# Designing a minibinder for a Costars domain-containing protein

The target is a Costars domain-containing protein from Sar.

Target sequence: MQDKINDEIEELKKDIQRLGKKNTLGKFSVPFGQLFDDEKAQQYYEALVGTLKAAKKQGVVDFQGQILLKGQHDKIEIILNQE

Starting minibinder: GMSAKEKARRLVELAEEILRLAREIERRPTPRAKREYQERMEELERIMMELEDMAEREPPGESAAQRYFRWFQKNEGAITLEEVLEGLREFAAQ

The predicted pose of the binder on its target:
């Protein structure tokens, strides 16, 4: 069970690099809406926001706020801190 | 602090205020309205976190909070603030 979450976090790193672009600090960054709407991501992650929150808790990603909602938060950047 | 039911009612109030402010900002964006919107959103997020924590600490079961947060976790990212409000109204009514 813990191994599944860690597998998803490792895949999340790849997906952020695939979909995103480097910001001014040299870190890959992708808007939440773009990541959520990606067809591969929709099929791979059972609960993408849960994976994002776990990854944030581990320091792997960062993003502003505590909840992520369609429309409201589409432009929130998901920043990759650990490749 | 507040009971789960009181928190749910506060969340309904907050979501309604946030939706009203969002429409006001869309029509007439002012710094005051944007500040109020952000403050309400931060409070909503805090209370959502508190309720989620309370639901996780309860014995496994079918409490209103546990049902609401299973629904929310399953759908987060795919739902709008308006859909959150409808879910909160149902939760608060129980």
């Amino acid at each position: 069970m813990q191994d599944k979450i860690n597998d998803e976090i490792e895949e999340l790193k790849k997906d952020i690099q695939r979909l995103g672009k480097k910001n001014t600090l040299g870190k890959f960054s992708v808007p939440f809406g773009q990541l959520f709407d990606d067809e591969k991501a929709q099929q791979y992650y059972e609960a993408l926001v849960g994976t994002l929150k776990a990854a944030k808790k581990q320091g792997v990603v960062d993003f502003q706020g505590q909840i992520l909602l369609k429309g409201q938060h589409d432009k929130i950047e998901i920043i990759l801190n650990q490749e | 602090g507040m009971s789960a039911k009181e928190k749910a009612r506060r969340l309904v109030e907050l979501a309604e205020e946030i939706l009203r402010l969002a429409r006001e900002i869309e029509r007439r964006p002012t710094p005051r309205a944007k500040r109020e919107y952000q403050e309400r959103m931060e409070e909503l997020e805090r209370i959502m976190m508190e309720l989620e924590d309370m639901a996780e600490r309860e014995p496994p079961g079918e409490s209103a909070a546990q049902r609401y947060f299973r629904w929310f976790q399953k759908n987060e990212g795919a739902i709008t603030l308006e859909e959150v409000l409808e879910g909160l109204r149902e939760f608060a009514a129980q």

Every structure here is computed, and every verdict on binding rests on a prediction about the interface, not on a measurement.

## The second helix and its neighbours

What does Glu45→Gly + Thr80→Ile do to the starting design, the first template? Binder Glu45, in helix 2, hydrogen-bonds to the backbone of target Gln66 and rests against Gln66 and Ile67. Thr80, in a binder loop, grazes target Lys70.

The pair is predicted to be very harmful, and no reliable bound arrangement emerges. Glycine removes the bonding side chain and tends to loosen helices, a plausible cause, though Ile80 may contribute.

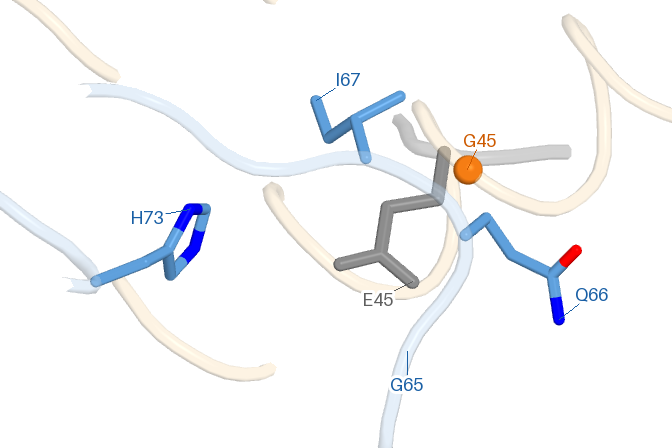
Glu45→Gly near target Gly65, Gln66, Ile67 and His73, with the old side chain gray, the new one orange and target residues blue. Each close-up shows one of several predicted models, with close polar atoms joined by dashes; the discussion ignores those that don't recur across predictions.

How does Glu45→Gln + Ala78→Leu compare? Glu45 again gives up its place beside target Gln66, while binder loop residue Ala78 lies against target Phe36.

This variant underperforms in silico. Gln45 bonds to the backbones of target Gln66 and Ile67 but no longer nestles against Gln66, and Leu78 still meets Phe36. Losing the charge or crowding the loop could be responsible.

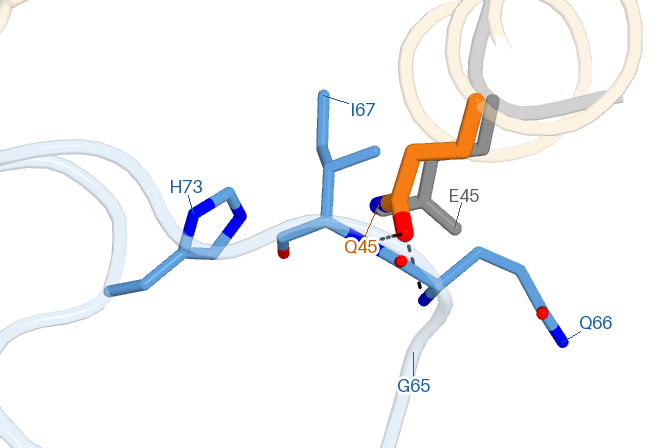
Glu45→Gln with target Gly65, Gln66, Ile67 and His73.

What follows from Leu44→Lys + Phe72→Met? Binder Leu44 brushes target Ile67, and binder Phe72, in helix 3, presses on Ile67 and Leu69.

The prediction is of severe harm, with the binder's placement left uncertain. Putting a charge near this greasy patch while removing an aromatic ring probably suits it poorly.

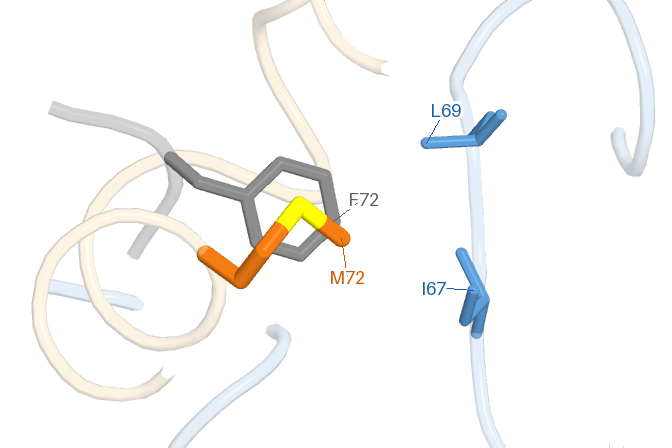
Phe72→Met beside target Ile67 and Leu69.

## The loop after the third helix

Where does Met49→Leu + Glu76→Ala lead? Binder Met49 leans on target Gln66. Glu76, in the binder's loop, forms a salt bridge with target Lys53, hydrogen-bonds to the Leu68 backbone and lies against Val49 and Ile67.

The design underperforms badly in silico and yields no trustworthy complex. Alanine can supply neither the charge nor the reach of glutamate, making it the likelier cause, although Leu49 is not tested alone.

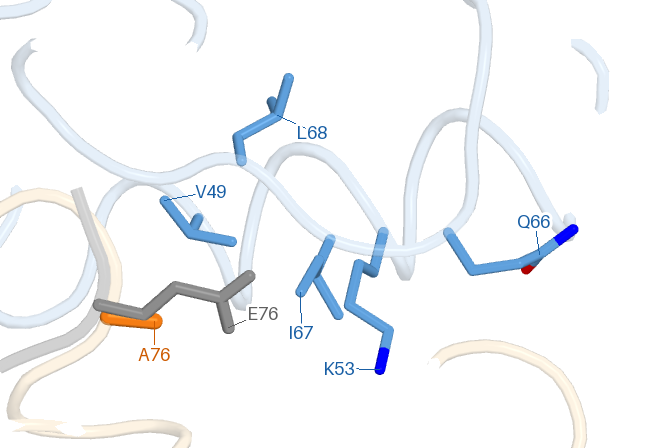
Glu76→Ala among target Val49, Lys53, Gln66, Ile67 and Leu68.

And Glu76→Lys + Ala78→Ile? These replace the binder's partners for target Lys53 and Phe36.

Together they are predicted to be highly harmful, and the docking becomes unreliable. Lys76 would face another positive charge, and branched isoleucine may be awkward in the loop.

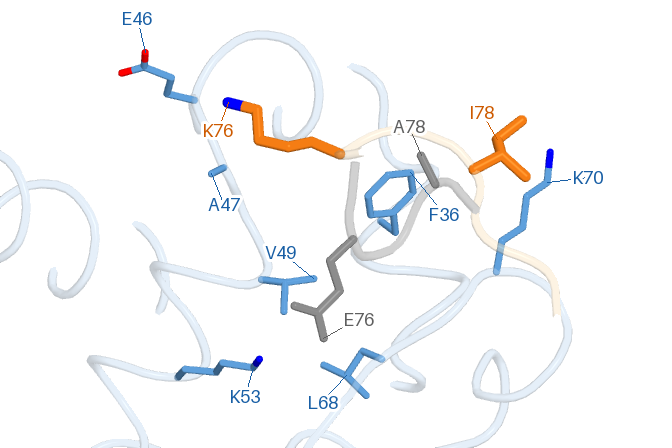
Glu76→Lys + Ala78→Ile, laid onto the template's pose, with target Phe36, Glu46, Ala47, Val49, Lys53, Leu68 and Lys70.

What happens with Ala78→Ile + Ile79→Asp? Binder Ala78 touches target Phe36, and binder Ile79 makes a backbone-to-backbone hydrogen bond with target Lys70.

In silico, the variant underperforms by a wide margin, with no dependable binding geometry. Aspartate has the same backbone groups, so the trouble may lie in how the new side chains shape the loop. The starting design remains the template.

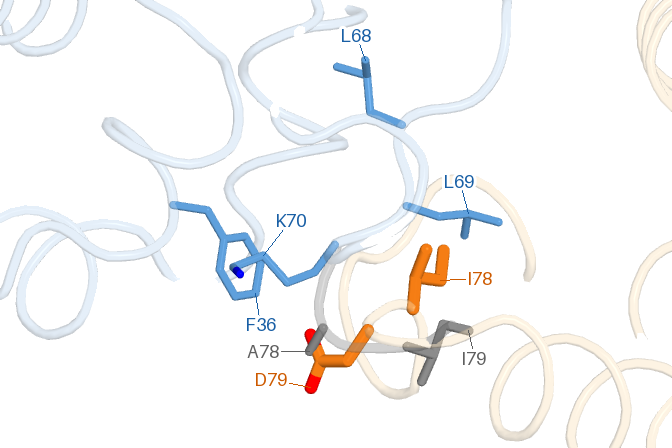
Ala78→Ile + Ile79→Asp near target Phe36, Leu68, Leu69 and Lys70.

## The helices, in and around the interface

What comes of Lys7→Ala + Arg57→Ala? These binder residues sit in helices 1 and 2, and neither keeps in contact with the target.

The pair is predicted to be helpful and becomes the new template. The alanines make no lasting target contact either, so the contacts do not explain the gain. Alanine's preference for helices or the reduced positive charge might play a part.

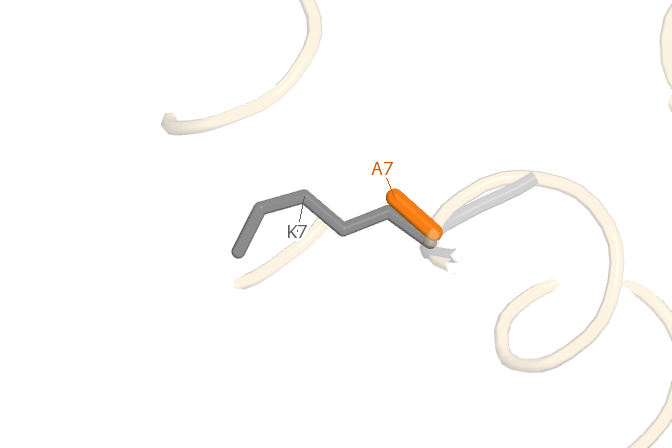
Lys7→Ala, with no target residue close enough to draw.

How does this template respond to Ile79→Thr + Leu81→Ile? Binder Ile79 bonds through its backbone to target Lys70, and Leu81, in helix 4, sits against target Leu69 and Gln72.

The mutations are predicted to be very harmful and are dropped. Yet both positions keep those contacts, and binder Phe72 picks up target Leu69, which it does not steadily touch in this template. The contacts leave the decline unexplained.

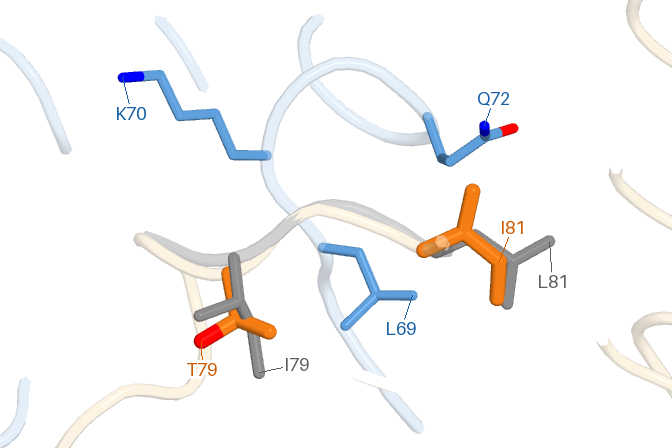
Ile79→Thr + Leu81→Ile with target Leu69, Lys70 and Gln72.

What is the effect of Met41→Phe + Leu44→Phe? In the current template, binder Met41 only skims target Ile67, Gln72 and His73, and binder Leu44 only skims Ile67.

This design outperforms the template in silico and replaces it. Phe41 settles against target Leu69, Gln72 and His73, and Phe44 against Ile67. Binder Met48 and Met49 also reach Ile67 and Glu45 bonds to its backbone, while binder Val84 loses Leu69. The broad rings probably fill space that was loosely occupied, though their separate shares are unknown.

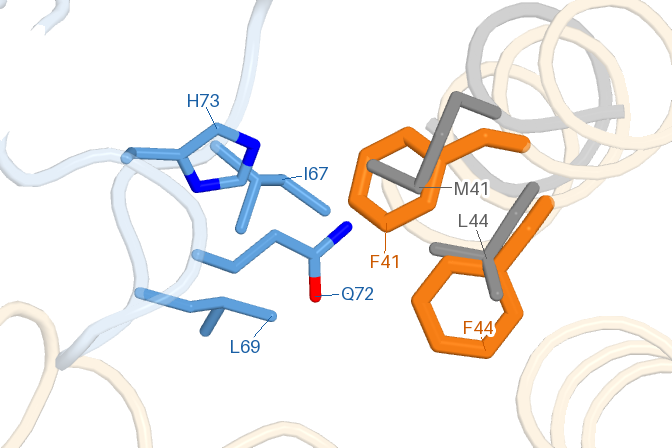
Met41→Phe + Leu44→Phe beside target Ile67, Leu69, Gln72 and His73.

What about Tyr68→Phe + Phe69→Leu? Both belong to the binder's third helix and have no sustained contact with the target.

The pair is predicted to be harmless, performing about as well as the template, which is kept. The new side chains also stay clear of the target, and binder Met49 slips off Ile67. Conservative hydrophobic swaps seem tolerable here.

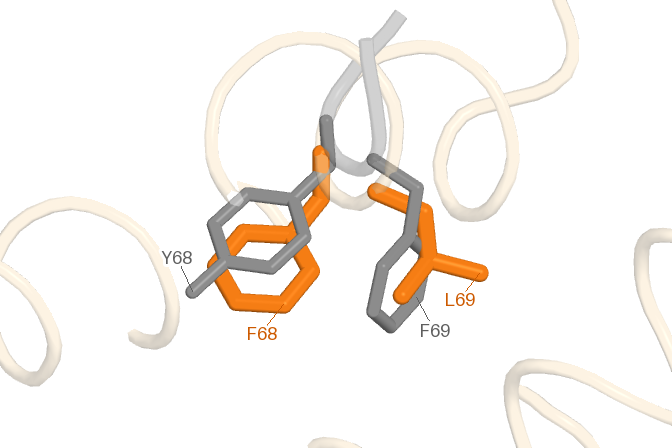
Tyr68→Phe + Phe69→Leu, with no target residue near enough to show.

## The loop and its flanking helices

How does Glu76→Trp + Gly77→Trp fare? Binder Glu76 pairs with target Lys53, and both it and Gly77 hydrogen-bond to the backbone of target Leu68.

Heavy underperformance follows in silico, and the binder finds no convincing position. The bulky rings remove both the negative charge and glycine's flexibility, probably preventing the loop from lying close to the target.

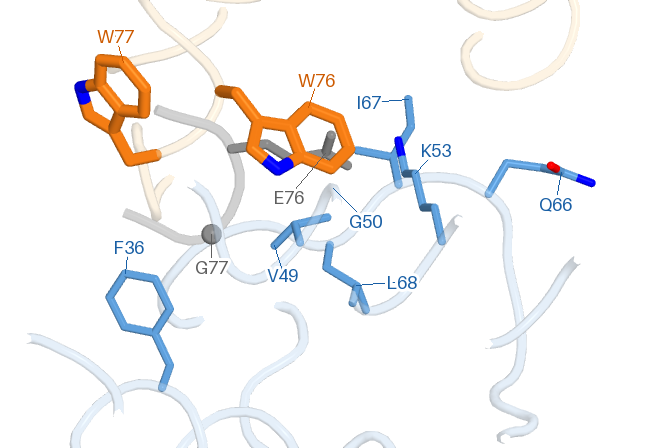
Glu76→Trp + Gly77→Trp, laid onto the template's pose, with target Phe36, Val49, Gly50, Lys53, Gln66, Ile67 and Leu68.

What does Phe41→Leu + Phe72→Tyr bring? Binder Phe41 covers target Leu69, Gln72 and His73, while binder Phe72 rests on Ile67.

The combination is predicted to be strongly harmful. Leu41 merely grazes target His73, and Tyr72 only brushes Ile67 and Leu69. Binder Glu45 loses its packing with Gln66 and its bond to Ile67, and Met48 leaves Ile67, although binder Leu81 and Val84 gain target Gln72 and Leu69, respectively. A smaller side chain and an added hydroxyl may together unseat helix 2.

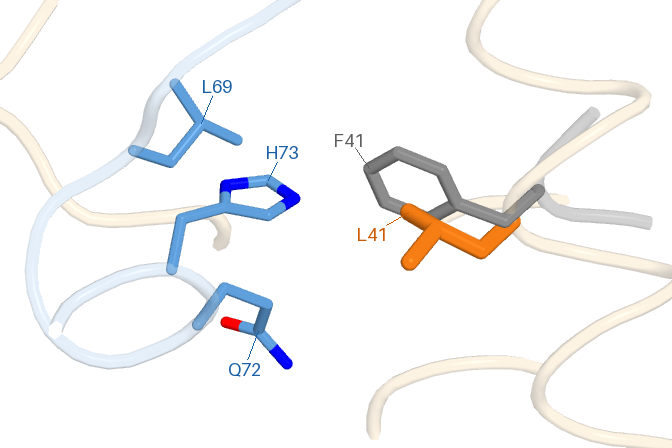
Phe41→Leu with target Leu69, Gln72 and His73.

What results from Phe44→Val + Ile79→Trp? Binder Phe44 lies on target Ile67, and the backbone of binder Ile79 bonds to target Lys70.

The variant greatly underperforms in silico, giving no credible complex. Valine is probably too short to reach Ile67 and is a poor helix former, while tryptophan may distort the loop.

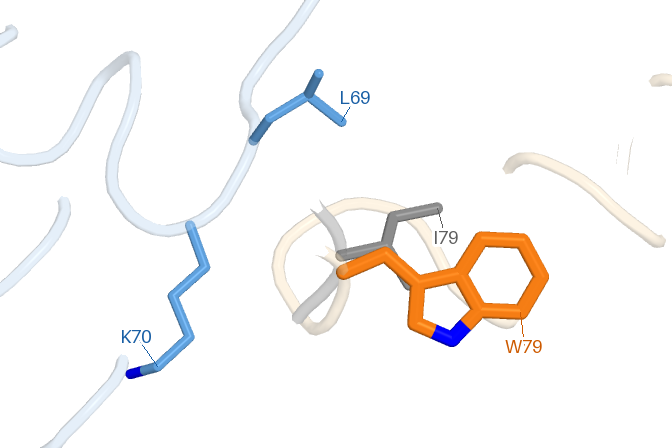
Ile79→Trp near target Leu69 and Lys70.

How do Glu45→Asp + Glu76→Thr affect the design? Binder Glu45 now bonds to the backbones of target Gln66 and Ile67, and binder Glu76 reaches Lys53 and the Leu68 backbone.

Predicted harm is large, and the bound arrangement is in doubt. Both replacements are polar but shorter, and threonine is uncharged, which suggests that polarity alone is not enough at one or both sites.

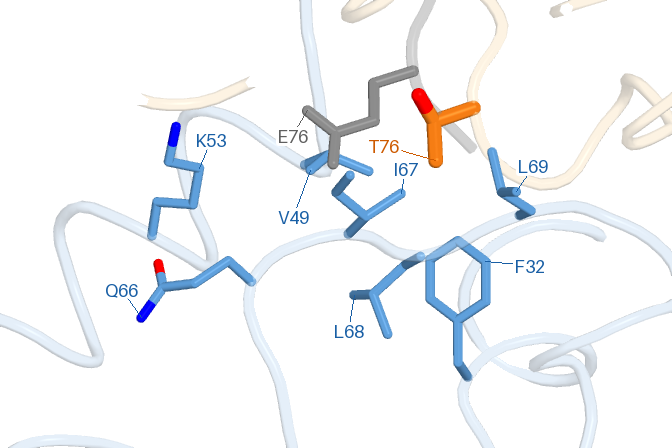
Glu76→Thr among target Phe32, Val49, Lys53, Gln66, Ile67, Leu68 and Leu69.

What is the outcome of Phe72→Glu + Leu81→Ile? Binder Phe72 and Leu81 rest against target Ile67 and Leu69, respectively.

This pair is predicted to be very harmful too, leaving no well-defined docking. Burying a carboxylate against hydrocarbon is likely costly. Ile81 also featured in an earlier large decline, so it may share responsibility.

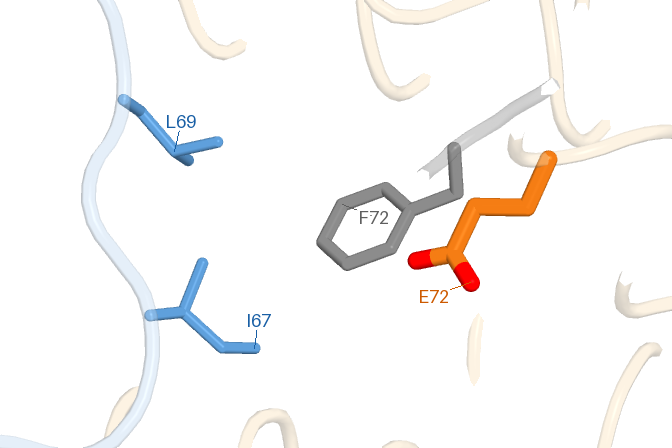
Phe72→Glu, laid onto the template's pose, beside target Ile67 and Leu69.

Where does Glu45→Met + Glu76→Lys leave the binder? These glutamates bond to the target backbone from Gln66 to Leu68, and Glu76 also pairs with target Lys53.

It underperforms sharply in silico and cannot be placed with confidence. Methionine keeps the length but is a poor hydrogen-bonding partner, and lysine would probably repel Lys53.

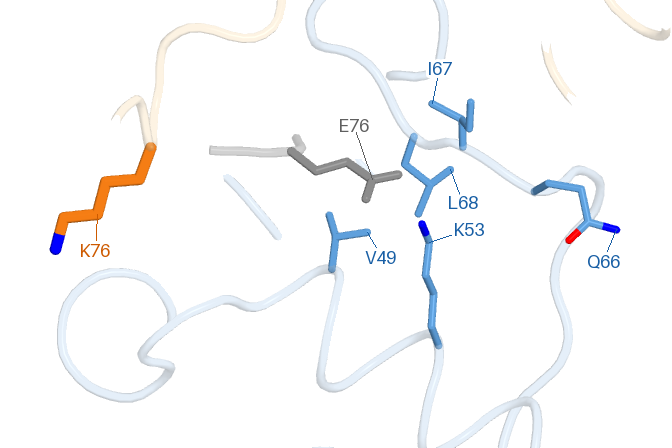
Glu76→Lys, laid onto the template's pose, with target Val49, Lys53, Gln66, Ile67 and Leu68.

What does Glu76→Leu + Ile79→Leu do? Besides its polar bonds, binder Glu76 touches target Val49 and Ile67, while binder Ile79 pairs its backbone with target Lys70.

The mutations are predicted to be severely harmful, again without a reliable complex. Leucine could offer hydrophobic contact at 76 but no salt bridge or side-chain hydrogen bond. Altered branching at 79 may matter as well.

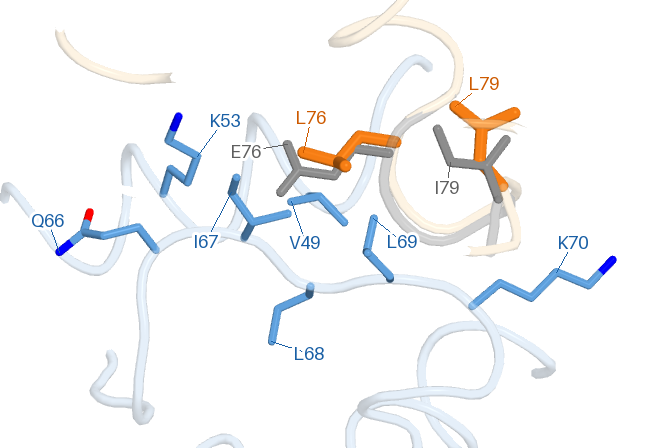
Glu76→Leu + Ile79→Leu near target Val49, Lys53, Gln66, Ile67, Leu68, Leu69 and Lys70.

## The whole interface

The best design carries Lys7→Ala + Met41→Phe + Leu44→Phe + Arg57→Ala. It outperforms the starting design in silico, and its interface is predicted with confidence.

Final sequence: GMSAKEAARRLVELAEEILRLAREIERRPTPRAKREYQERFEEFERIMMELEDMAEAEPPGESAAQRYFRWFQKNEGAITLEEVLEGLREFAAQ

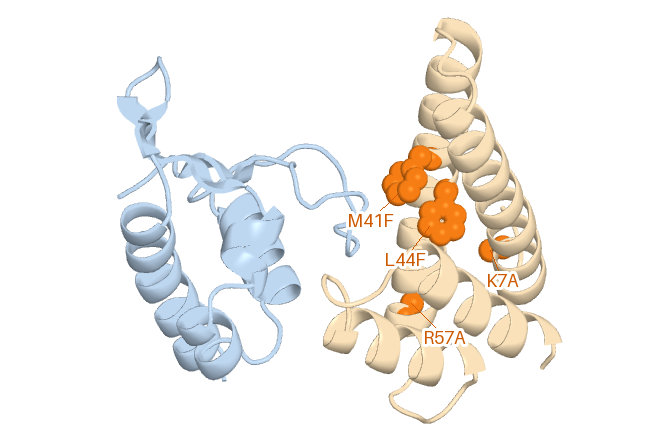
The final complex, with the target pale blue, the binder pale orange and side chains that differ from the start as orange spheres.

## What this target wants

Because mutations come in pairs, preferences at single positions are inferences.

The predictions favor hydrophobic cover for target Ile67 and Leu69. Binder Phe44, Met48, Met49 and Phe72 gather around Ile67, while Phe41 and Leu81 meet Leu69. Phe41 also reaches target Gln72 and His73, and binder Tyr37 hydrogen-bonds to Gln72. Phenylalanine is favored at 41, 44 and 72, where smaller or more polar replacements all accompany large predicted losses.

They also favor glutamate at binder positions 45 and 76. Glu45 bonds to the backbone of target Gln66 and Ile67, and Glu76 links the Leu68 backbone with Lys53. Every variant that replaces either underperforms.

In the binder's loop, the favored residues are Gly77 and Ile79, whose backbones pair with target Leu68 and Lys70, and a small Ala78 against target Phe36. The modelled outcomes argue against added bulk in this loop, against charges at 44 and 72, and against any loss of the negative charge facing Lys53.